# Changing a Nanobody at a Proline-and-Acid Site

Target, a zinc-binding protein from the Terrabacteria group: MDDRKVYVIPCSGIGKATASVGREATYRVVEDERPGCADTICLGLLTLGDEEAEAKLQEADVITIDGCAKDCARKNVEASGKPPTISHRVHDYLKEHRDLKPETVLDIGEGGRKLADVIAADIAEEIDELRNECGDPCAGEDE
Starting binder, a nanobody: QVQLQESGGGLVQAGGSLRLSCAASGNTSRIYTMGWYRQAPGKEREFVAAIYRNGDTLYADSVKGRFTISRDNAKNTVYLQMNSLKPEDTAVYYCASRAGRYWGQGTQVTVSS

Predicted complex (target, then binder):
């Protein structure tokens, strides 16, 4: 198999607990749910126009997760040359899970952690679909 | 496999309009970002417009206000309404899914002076 990855890129915002939820969900996907199949990139590198970071995005499917309506992660991927394959907003998940409210920016609490689990599970399924459509099952999975 | 089929291209005078269609078929999910790109002879392929799963849209600066992208999810079809066409819009227009993982074969748009 090959090393093609799906990149999951969260908003870098520090002013909203929903941005923290997006980063937590990203961590769960990359470290726990789909290690070796998914990765992330520092959003600051895209803002700076880092050539290596931009080249990685040109070759891969990209999923963004934004914590507010400003869509900073989506917009930074757009600015790097192409739109993301899938674009998520954390508050759309909140609408469907009104009991899973995050608490604070620094500690999203039990509600925030459960919301991150819901988002991570959904993204993990999307990663499987994206890789399966091109016949590339997750390369990091045990054989 | 995903198949993308463009239609609606042609020859039109400057100031005119065309509507491009892109029908998607195969085993793809209809929830991915879809878009239009174009390539003029001797130039690199360039982004024109995209539509996200939730209906949000994105346009290249050169086409804002003149082109409108839309989607009919029931028909798995994406449209590009092109108004106020200019000779510099002349290109082969490609429909793309997954930000260029899948491409249609292209449809020629020629805008005469």
């Amino acid at each position: 198999m090959d090393d093609r990855k799906v990149y999951v890129i969260p908003c870098s915002g520090i002013g909203k607990a929903t941005a923290s939820v997006g980063r937590e969900a990203t961590y769960r996907v990359v470290e726990d749910e789909r290690p070796g199949c998914a990765d992330t990139i520092c959003l600051g590198l895209l803002t700076l126009g880092d050539e290596e970071a931009e080249a990685k995005l040109q070759e891969a499917d990209v999923i963004t997760i934004d914590g507010c309506a400003k869509d900073c992660a989506r917009k930074n991927v757009e600015a790097s040359g192409k739109p993301p394959t899938i674009s998520h907003r954390v508050h759309d998940y909140l609408k469907e899970h009104r009991d899973l409210k995050p608490e604070t920016v620094l500690d999203i609490g039990e509600g925030g952690r459960k919301l991150a689990d819901v988002i991570a599970a959904d993204i993990a399924e999307e990663i499987d679909e994206l890789r399966n459509e091109c016949g590339d099952p997750c390369a990091g999975e045990d054989e | 496999q995903v198949q993308l089929q463009e239609s609606g291209g042609g020859l039109v005078q400057a100031g005119g309009s065309l509507r491009l269609s892109c029908a998607a078929s195969g085993n793809t999910s209809r929830i991915y970002t879809m878009g239009w790109y174009r390539q003029a002879p001797g130039k690199e392929r360039e982004f024109v417009a995209a539509i996200y799963r939730n209906g949000d849209t994105l346009y290249a600066d050169s086409v804002k206000g003149r082109f409108t992208i839309s989607r009919d999810n029931a028909k798995n079809t994406v449209y590009l309404q092109m108004n106020s066409l200019k000779p510099e819009d002349t290109a082969v227009y490609y429909c793309a899914s997954r930000a260029g993982r899948y491409w249609g074969q292209g449809t020629q748009v020629t805008v005469s002076s």

The structures here, and every claim about better or worse binding, come from a computer model and not from a laboratory measurement. Whether any of these designs really binds is unknown. Binder residues are numbered straight along the chain, not by an antibody scheme.

The target site combines a loop (K82, P83, P84, T85), the strand after it (I86 to R89), and helices carrying the acids E78, E126, E129 and E133. The acid D61 lies in a nearby loop.

In the starting model, the binder's CDR1 residue Y32 packs on the target's I86, L130 and E133, while T33 hydrogen-bonds along the P84–T85 backbone. In CDR2, Y52 covers the target's R74, P83, P84 and S87 and hydrogen-bonds to E78; D56 pairs with R74 and R89. In CDR3, R98 forms salt bridges with the target's D61 and E133. This design is the first current lead.

## Round 1: I31R and Y52D

Does the pair I31R and Y52D make this binder a better binder?

Prediction: No, a worse one, so the current lead stays. In CDR1, I31 only grazes the target's E129. In CDR2, Y52 packs on R74, P83, P84 and S87 and bonds to E78. With both mutations, the model finds no reliable placement. One likely reason is that aspartate puts a negative charge near the target's E78, in place of a broad aromatic ring.

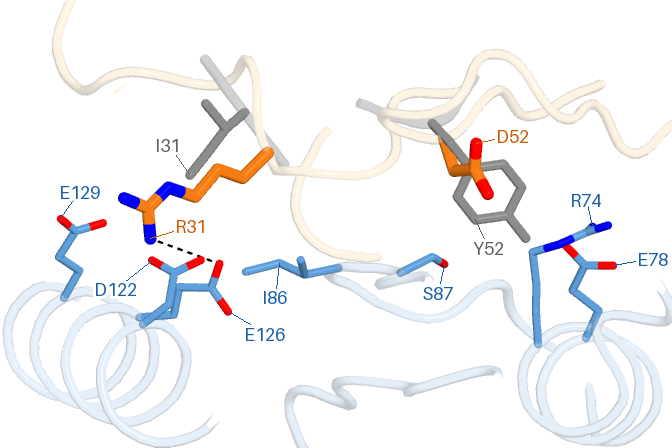
I31R and Y52D near target residues including R74, E78, I86 and E129, with old side chains gray, new ones orange and the target's blue. The close-ups each come from a single predicted structure, whose polar contacts are dashed; a bond that most other predictions lack is treated as absent in the text.

## Round 2: Y52F, L58F and Y102T

Would Y52F, L58F and Y102T together be a gain or a loss for binding to the target?

Prediction: A loss, and a large one; the current lead stays. Before the change, Y52 packs on the target's proline loop and bonds to E78, L58 in CDR2 also packs on E78, and Y102 in CDR3 lightly meets E133 and C134. Afterwards, no dependable pose emerges. Phenylalanine keeps the ring at 52 but has no hydroxyl to bond with E78, which may contribute.

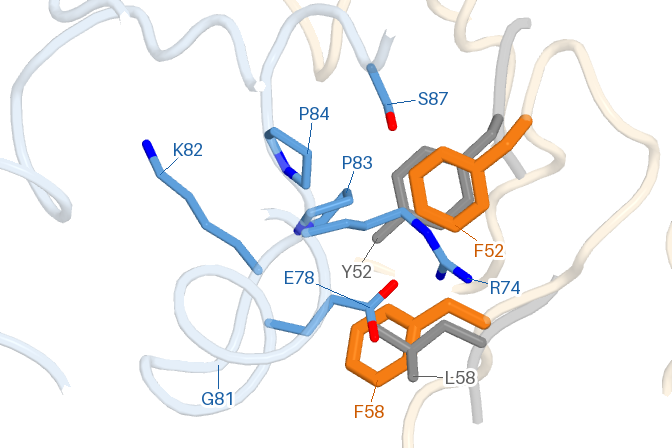
Y52F and L58F near the target's R74, E78, P83, P84 and S87.

## Round 3: I31R and A99G

What happens to binding of the target when the binder carries I31R and A99G?

Prediction: Binding probably improves, and this design becomes the current lead. R31 now packs on the target's I86 and E126 and forms salt bridges with D122 and E126. In CDR3, A99's packing on K82 gives way to G99's light contact with K82, P83, P84 and T85. Arginine's positive charge plausibly suits this acidic patch, although A99G could share the credit.

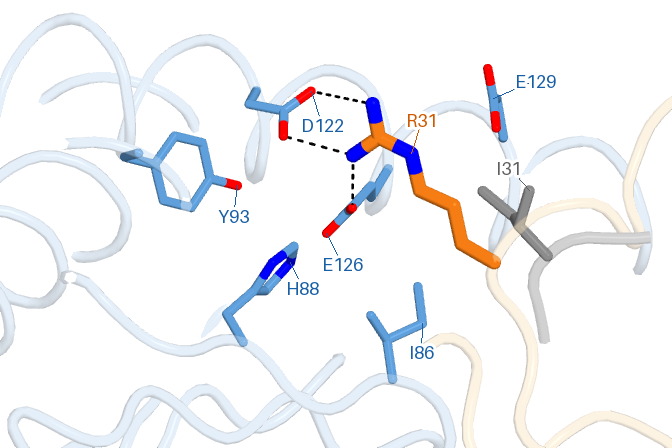
I31R near the target's I86, D122, E126 and E129.

## Round 4: R31I and Y52F

Does the pair R31I and Y52F make this binder a better binder?

Prediction: No, a much worse one; the current lead stays. R31I restores the starting residue and gives up the charge that pairs with the target's D122 and E126. Y52F removes the hydroxyl behind the bond to E78. The model no longer settles on a pose. Losing polar partners at both positions may explain the drop, but the pair cannot be separated.

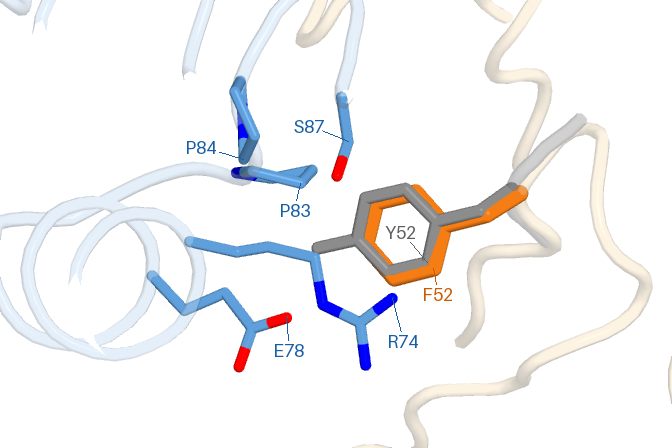
Y52F laid onto the earlier design's pose, near the target's R74, E78, P83, P84 and S87.

## Round 5: T28P and T33E

Would T28P and T33E together be a gain or a loss for binding to the target?

Prediction: A loss, again large, and the current lead stays. Both residues sit in CDR1. T28 has no steady target contact, whereas T33 packs on the target's P83 and hydrogen-bonds to the backbone of P84 and T85. With both mutations, the placement becomes unreliable. Glutamate is bulkier than threonine and charged, probably a poor match for the space beside P83.

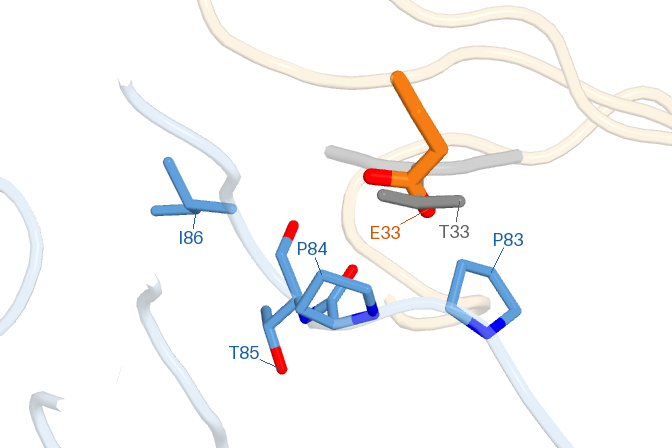
T33E near the target's P83, P84, T85 and I86.

## Round 6: R31L, T33S and Y52F

What happens to binding of the target when the binder carries R31L, T33S and Y52F?

Prediction: Binding probably deteriorates sharply, and the current lead stays. The lead uses R31 for salt bridges to the target's D122 and E126, T33 for the P83–T85 stretch, and Y52 for the proline loop and E78. The triple mutant has no trustworthy pose. Each replacement is less polar or smaller, so several contacts may weaken at once; none can be singled out.

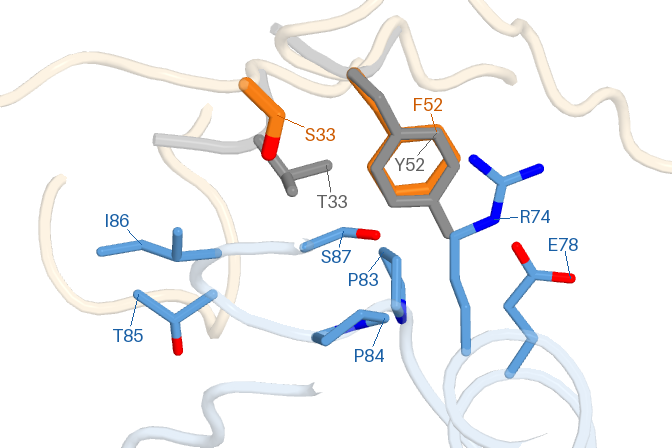
Y52F and T33S laid onto the earlier design's pose, near the target's R74, E78, P83, P84 and T85.

## Round 7: Y52F and G99A

Does the pair Y52F and G99A make this binder a better binder?

Prediction: No, a much worse one; the current lead stays. Here the model moves the binder elsewhere. F52 leaves the proline loop and E78 to pack on the target's I14, R23 and V105. A99 leaves the K82–T85 loop for E24 and I108, with backbone hydrogen bonds to I108 and R113. Without its hydroxyl, residue 52 may hold the original site less firmly.

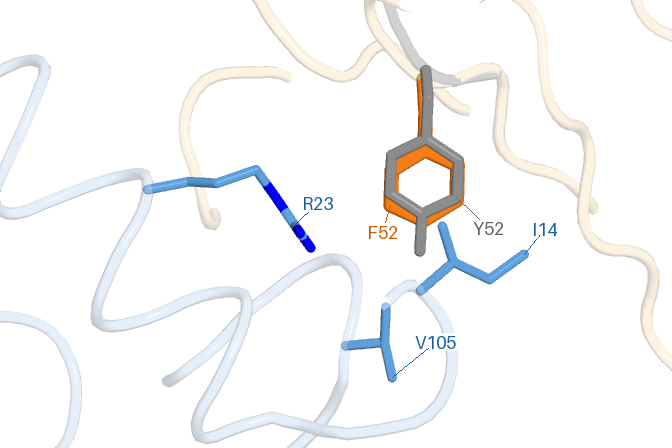
Y52F with the old binder laid onto the new pose, near the target's I14, R23 and V105.

## Round 8: Y32F and T33S

Would Y32F and T33S together be a gain or a loss for binding to the target?

Prediction: A loss, and a large one; the current lead stays. F32 still packs on the target's T85, I86, L130 and E133 but drops the hydrogen bond to E133. S33 keeps its backbone pairing with T85 and its bond to the P84 backbone, yet loses its packing on P83. R98 and R101 each gain a hydrogen bond. The missing hydroxyl at 32 and methyl at 33 may outweigh those additions.

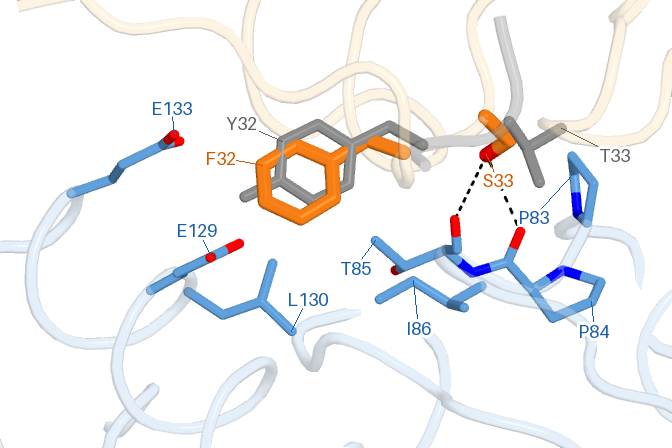
Y32F and T33S near the target's P83, P84, T85, I86 and E133.

## Round 9: Y32L and T33S

What happens to binding of the target when the binder carries Y32L and T33S?

Prediction: Binding probably deteriorates, again by a large step, and the current lead stays. Y32 previously packs on the target's T85, I86, L130 and E133 and bonds to E133, while T33 holds the neighboring proline loop. No convincing pose survives the change. Leucine can offer grease but neither an aromatic ring nor a hydroxyl, a plausible handicap beside E133.

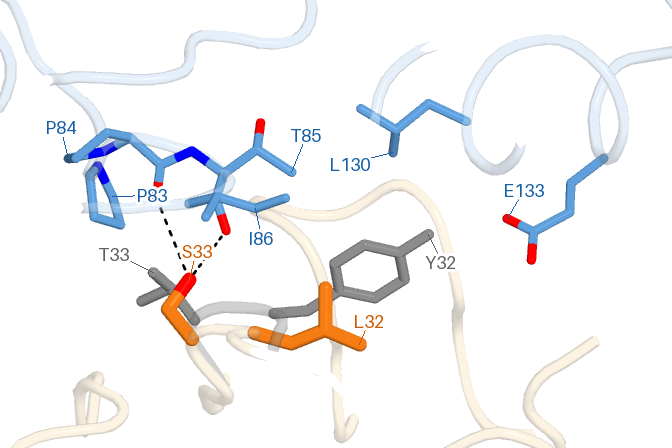
Y32L and T33S near the target's P83, T85, I86, L130 and E133.

## Round 10: Y52L and G99K

Does the pair Y52L and G99K make this binder a better binder?

Prediction: No, a much worse one, so the current lead stays. Y52 gives up its place over the target's R74, P83, P84 and S87 and its bond to E78; G99 had only light contact with the K82–T85 loop. The model cannot place the pair with confidence. Leucine's lack of both ring and hydroxyl may matter, though G99K is not cleared.

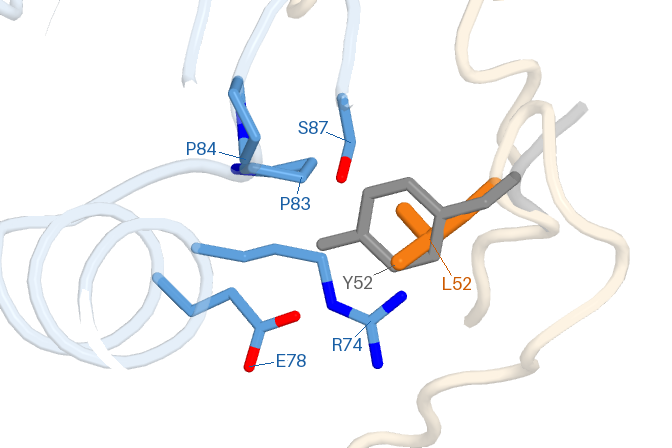
Y52L laid onto the earlier design's pose, near the target's R74, E78, P83, P84 and S87.

## Round 11: Y32K and R98E

Would Y32K and R98E together be a gain or a loss for binding to the target?

Prediction: A loss, and a large one; the current lead stays. K32 makes a salt bridge with the target's E133 but no longer packs on I86. At 98, arginine's salt bridges with D61 and E133 disappear, and glutamate sits near those same acids while still packing on T85 and L130. Repulsion between like charges is a likely reason.

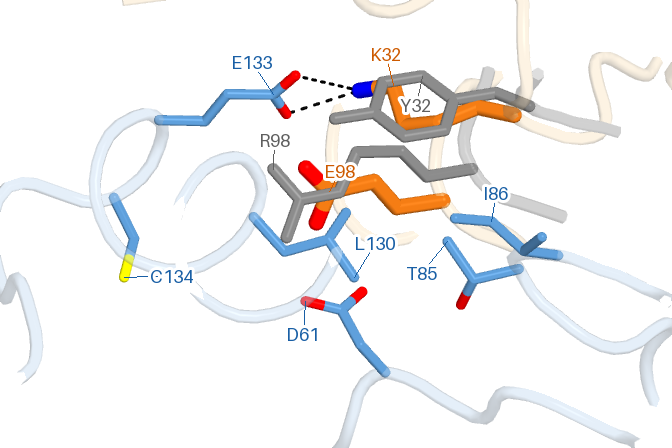
R98E and Y32K near the target's D61, T85, L130 and E133.

## Round 12: Y52R and R101T

What happens to binding of the target when the binder carries Y52R and R101T?

Prediction: Binding probably deteriorates greatly, and the current lead stays. Y52 covers the target's proline loop and bonds to E78; R101, in CDR3, packs on A60 and D61 and forms a salt bridge with D61. The double mutant has no secure pose. Arginine at 52 brings a positive charge toward the target's R74 and loses the aromatic ring, which may be unfavorable.

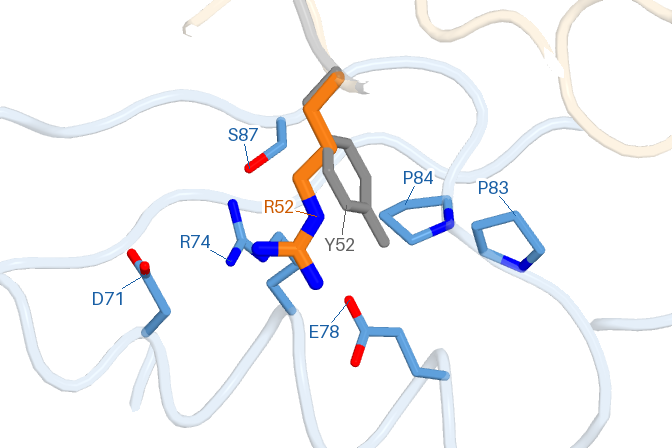
Y52R laid onto the earlier design's pose, near the target's D71, R74, E78, P83 and P84.

## Round 13: S29W and R101K

Does the pair S29W and R101K make this binder a better binder?

Prediction: Yes, it does, and it becomes the current lead. W29, in CDR1, has no steady target contact, just like S29 before it. K101 keeps the salt bridge with the target's D61 but no longer packs on A60. R98 gains a hydrogen bond to the L130 backbone, while R31 stops packing on E126. These contacts do not clearly explain the gain.

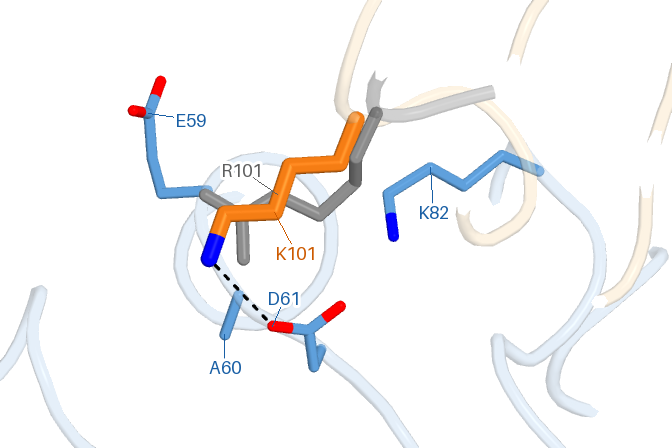
R101K near the target's E59, A60, D61 and K82.

## Round 14: R31Q, T33F and D56E

Would R31Q, T33F and D56E together be a gain or a loss for binding to the target?

Prediction: A loss, and a large one; the current lead stays. R31 now pairs with the target's E129, T33 grips the P83–T85 stretch, and D56 in CDR2 forms salt bridges with R74 and R89. The triple mutant leaves the model without a firm pose. Phenylalanine is much larger than threonine and has no hydroxyl, so it may fit badly at 33.

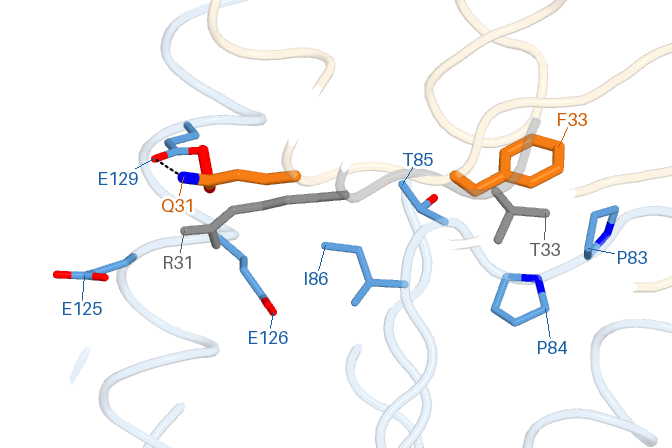
T33F and R31Q near the target's P83, P84, T85, E126 and E129.

## Round 15: R31K, L58M and K101P

What happens to binding of the target when the binder carries R31K, L58M and K101P?

Prediction: Binding probably deteriorates by a wide margin, and the current lead stays. K31 keeps the salt bridge with the target's E129 but not the packing. M58 still packs on E78 and adds P83. P101, however, loses K101's contact with D61, and Y32 no longer packs on T85. Proline has no charge to offer D61, a possible reason.

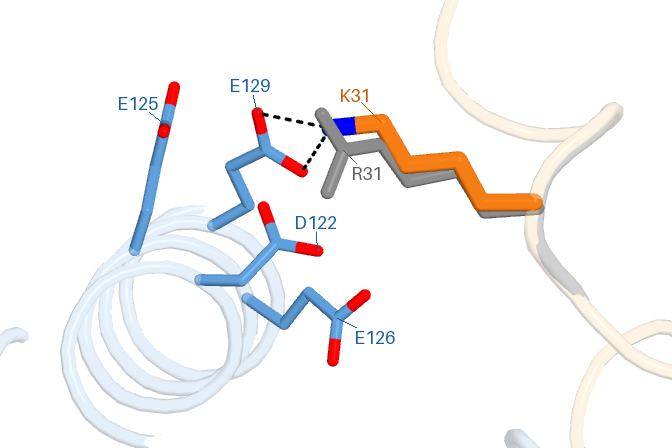
R31K near the target's D122, E125, E126 and E129.

## Round 16: D56G, R98K and G100A

Does the combination of D56G, R98K and G100A make this binder a better binder?

Prediction: No, a worse one; the current lead stays. G56 loses the salt bridges to the target's R74 and R89. K98 keeps E133 and adds E129, but loses D61, T85 and L130. G100, in CDR3, trades a faint touch on K82 for no steady contact as alanine. R31, Y32 and Y52 pick up contacts, yet the charge missing at 56 may cost more.

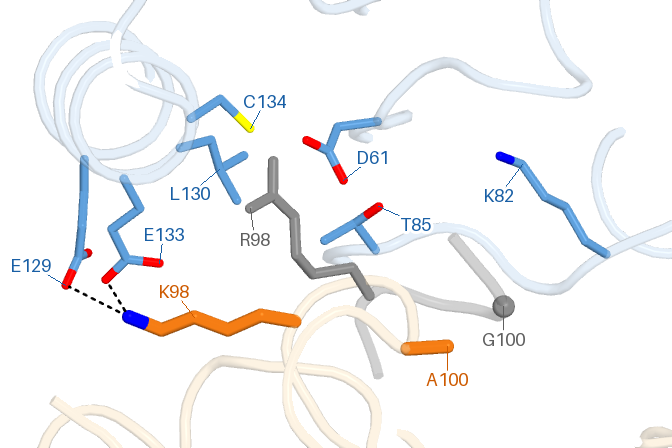
R98K and G100A near the target's D61, K82, E129, L130 and E133.

## Round 17: T33S and G99S

Would T33S and G99S together be a gain or a loss for binding to the target?

Prediction: A loss, and a large one; the current lead stays. T33 packs on the target's P83 and bonds along P84 and T85, while G99 lightly meets K82 through T85. With two serines, the pose is no longer dependable. Serine lacks threonine's methyl group, which may weaken the hold on P83, but G99S could also contribute.

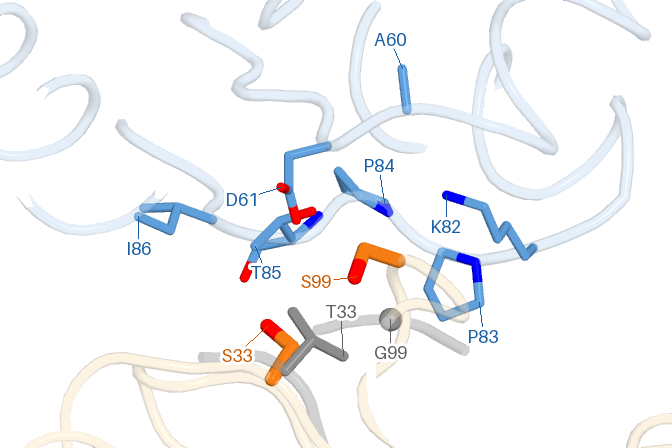
T33S and G99S laid onto the earlier design's pose, near the target's D61, K82, P83, P84 and T85.

## Round 18: R31L, K101T and Y102R

What happens to binding of the target when the binder carries R31L, K101T and Y102R?

Prediction: Binding probably improves, and this design becomes the current lead. L31 swaps the salt bridge with the target's E129 for a light touch on T85 and I86. T101 replaces the salt bridge to D61 with a hydrogen bond. R102, like Y102, only brushes C134. R98 gains a backbone hydrogen bond to T85, while Y32 loses its packing there. The contacts alone do not explain why this is better.

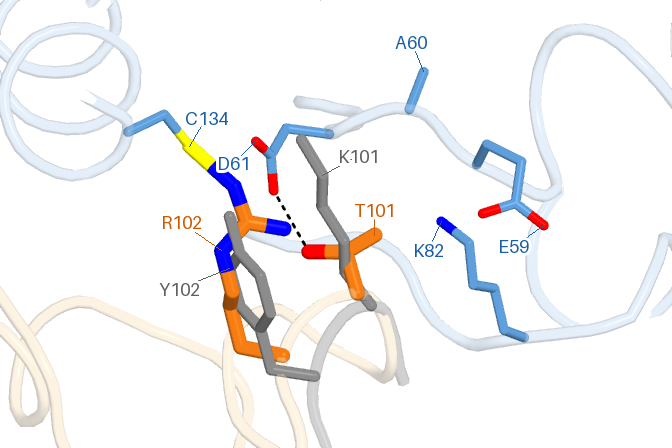
K101T and Y102R near the target's E59, A60, D61, K82 and C134.

## The Best Design

Overall best design: QVQLQESGGGLVQAGGSLRLSCAASGNTWRLYTMGWYRQAPGKEREFVAAIYRNGDTLYADSVKGRFTISRDNAKNTVYLQMNSLKPEDTAVYYCASRGGTRWGQGTQVTVSS

This last lead is predicted to bind far better than the start, with a confident modelled interface. It differs by S29W, I31L, A99G, R101T and Y102R.

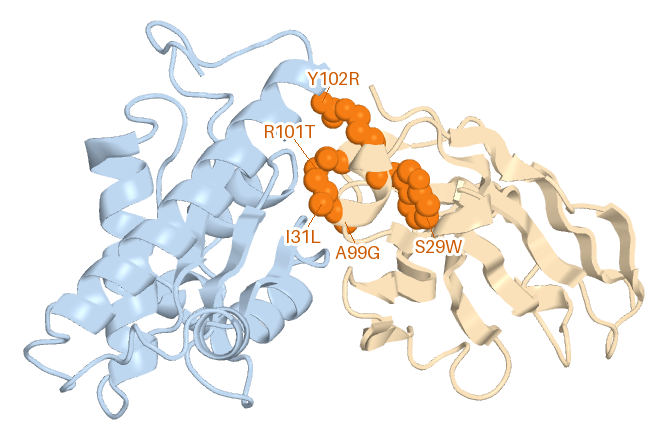
The whole final complex, with the target pale blue, the binder pale orange and the side chains that differ from the start shown as orange spheres.

## What This Target Wants from a Binder

The predictions favor keeping tyrosine at 52, where an aromatic ring meets the proline loop and a hydroxyl can serve E78. Phenylalanine, leucine, aspartate and arginine all appear only in losing designs, though always with other mutations. Tyrosine at 32 and threonine at 33 look similarly valuable: the first joins I86, L130 and E133, and the second fits along P83 to T85. Their substitutes also lose, again in company.

At 98, the predictions favor arginine between the target's acids D61 and E133. Glutamate invites repulsion, and lysine appears only in a losing combination. Aspartate at 56 suits the target's R74 and R89; neither glycine nor glutamate features in a winner. Leucine at 58 supports the E78 region, but its own importance is unresolved.

Position 31 is more flexible, since both arginine and leucine occur in improved designs. At 101, lysine and threonine can each reach D61 in improved designs, while proline loses that contact in a losing one. Glycine at 99 is carried by every improved design, although its separate effect is untested.

The predictions advise against negative charge near D61 and E133, and against giving up the ring or hydroxyl at 52. They also leave a caution: the gains that arrive with W29 and R102 are not explained by direct contacts, so a contact list is only a partial guide.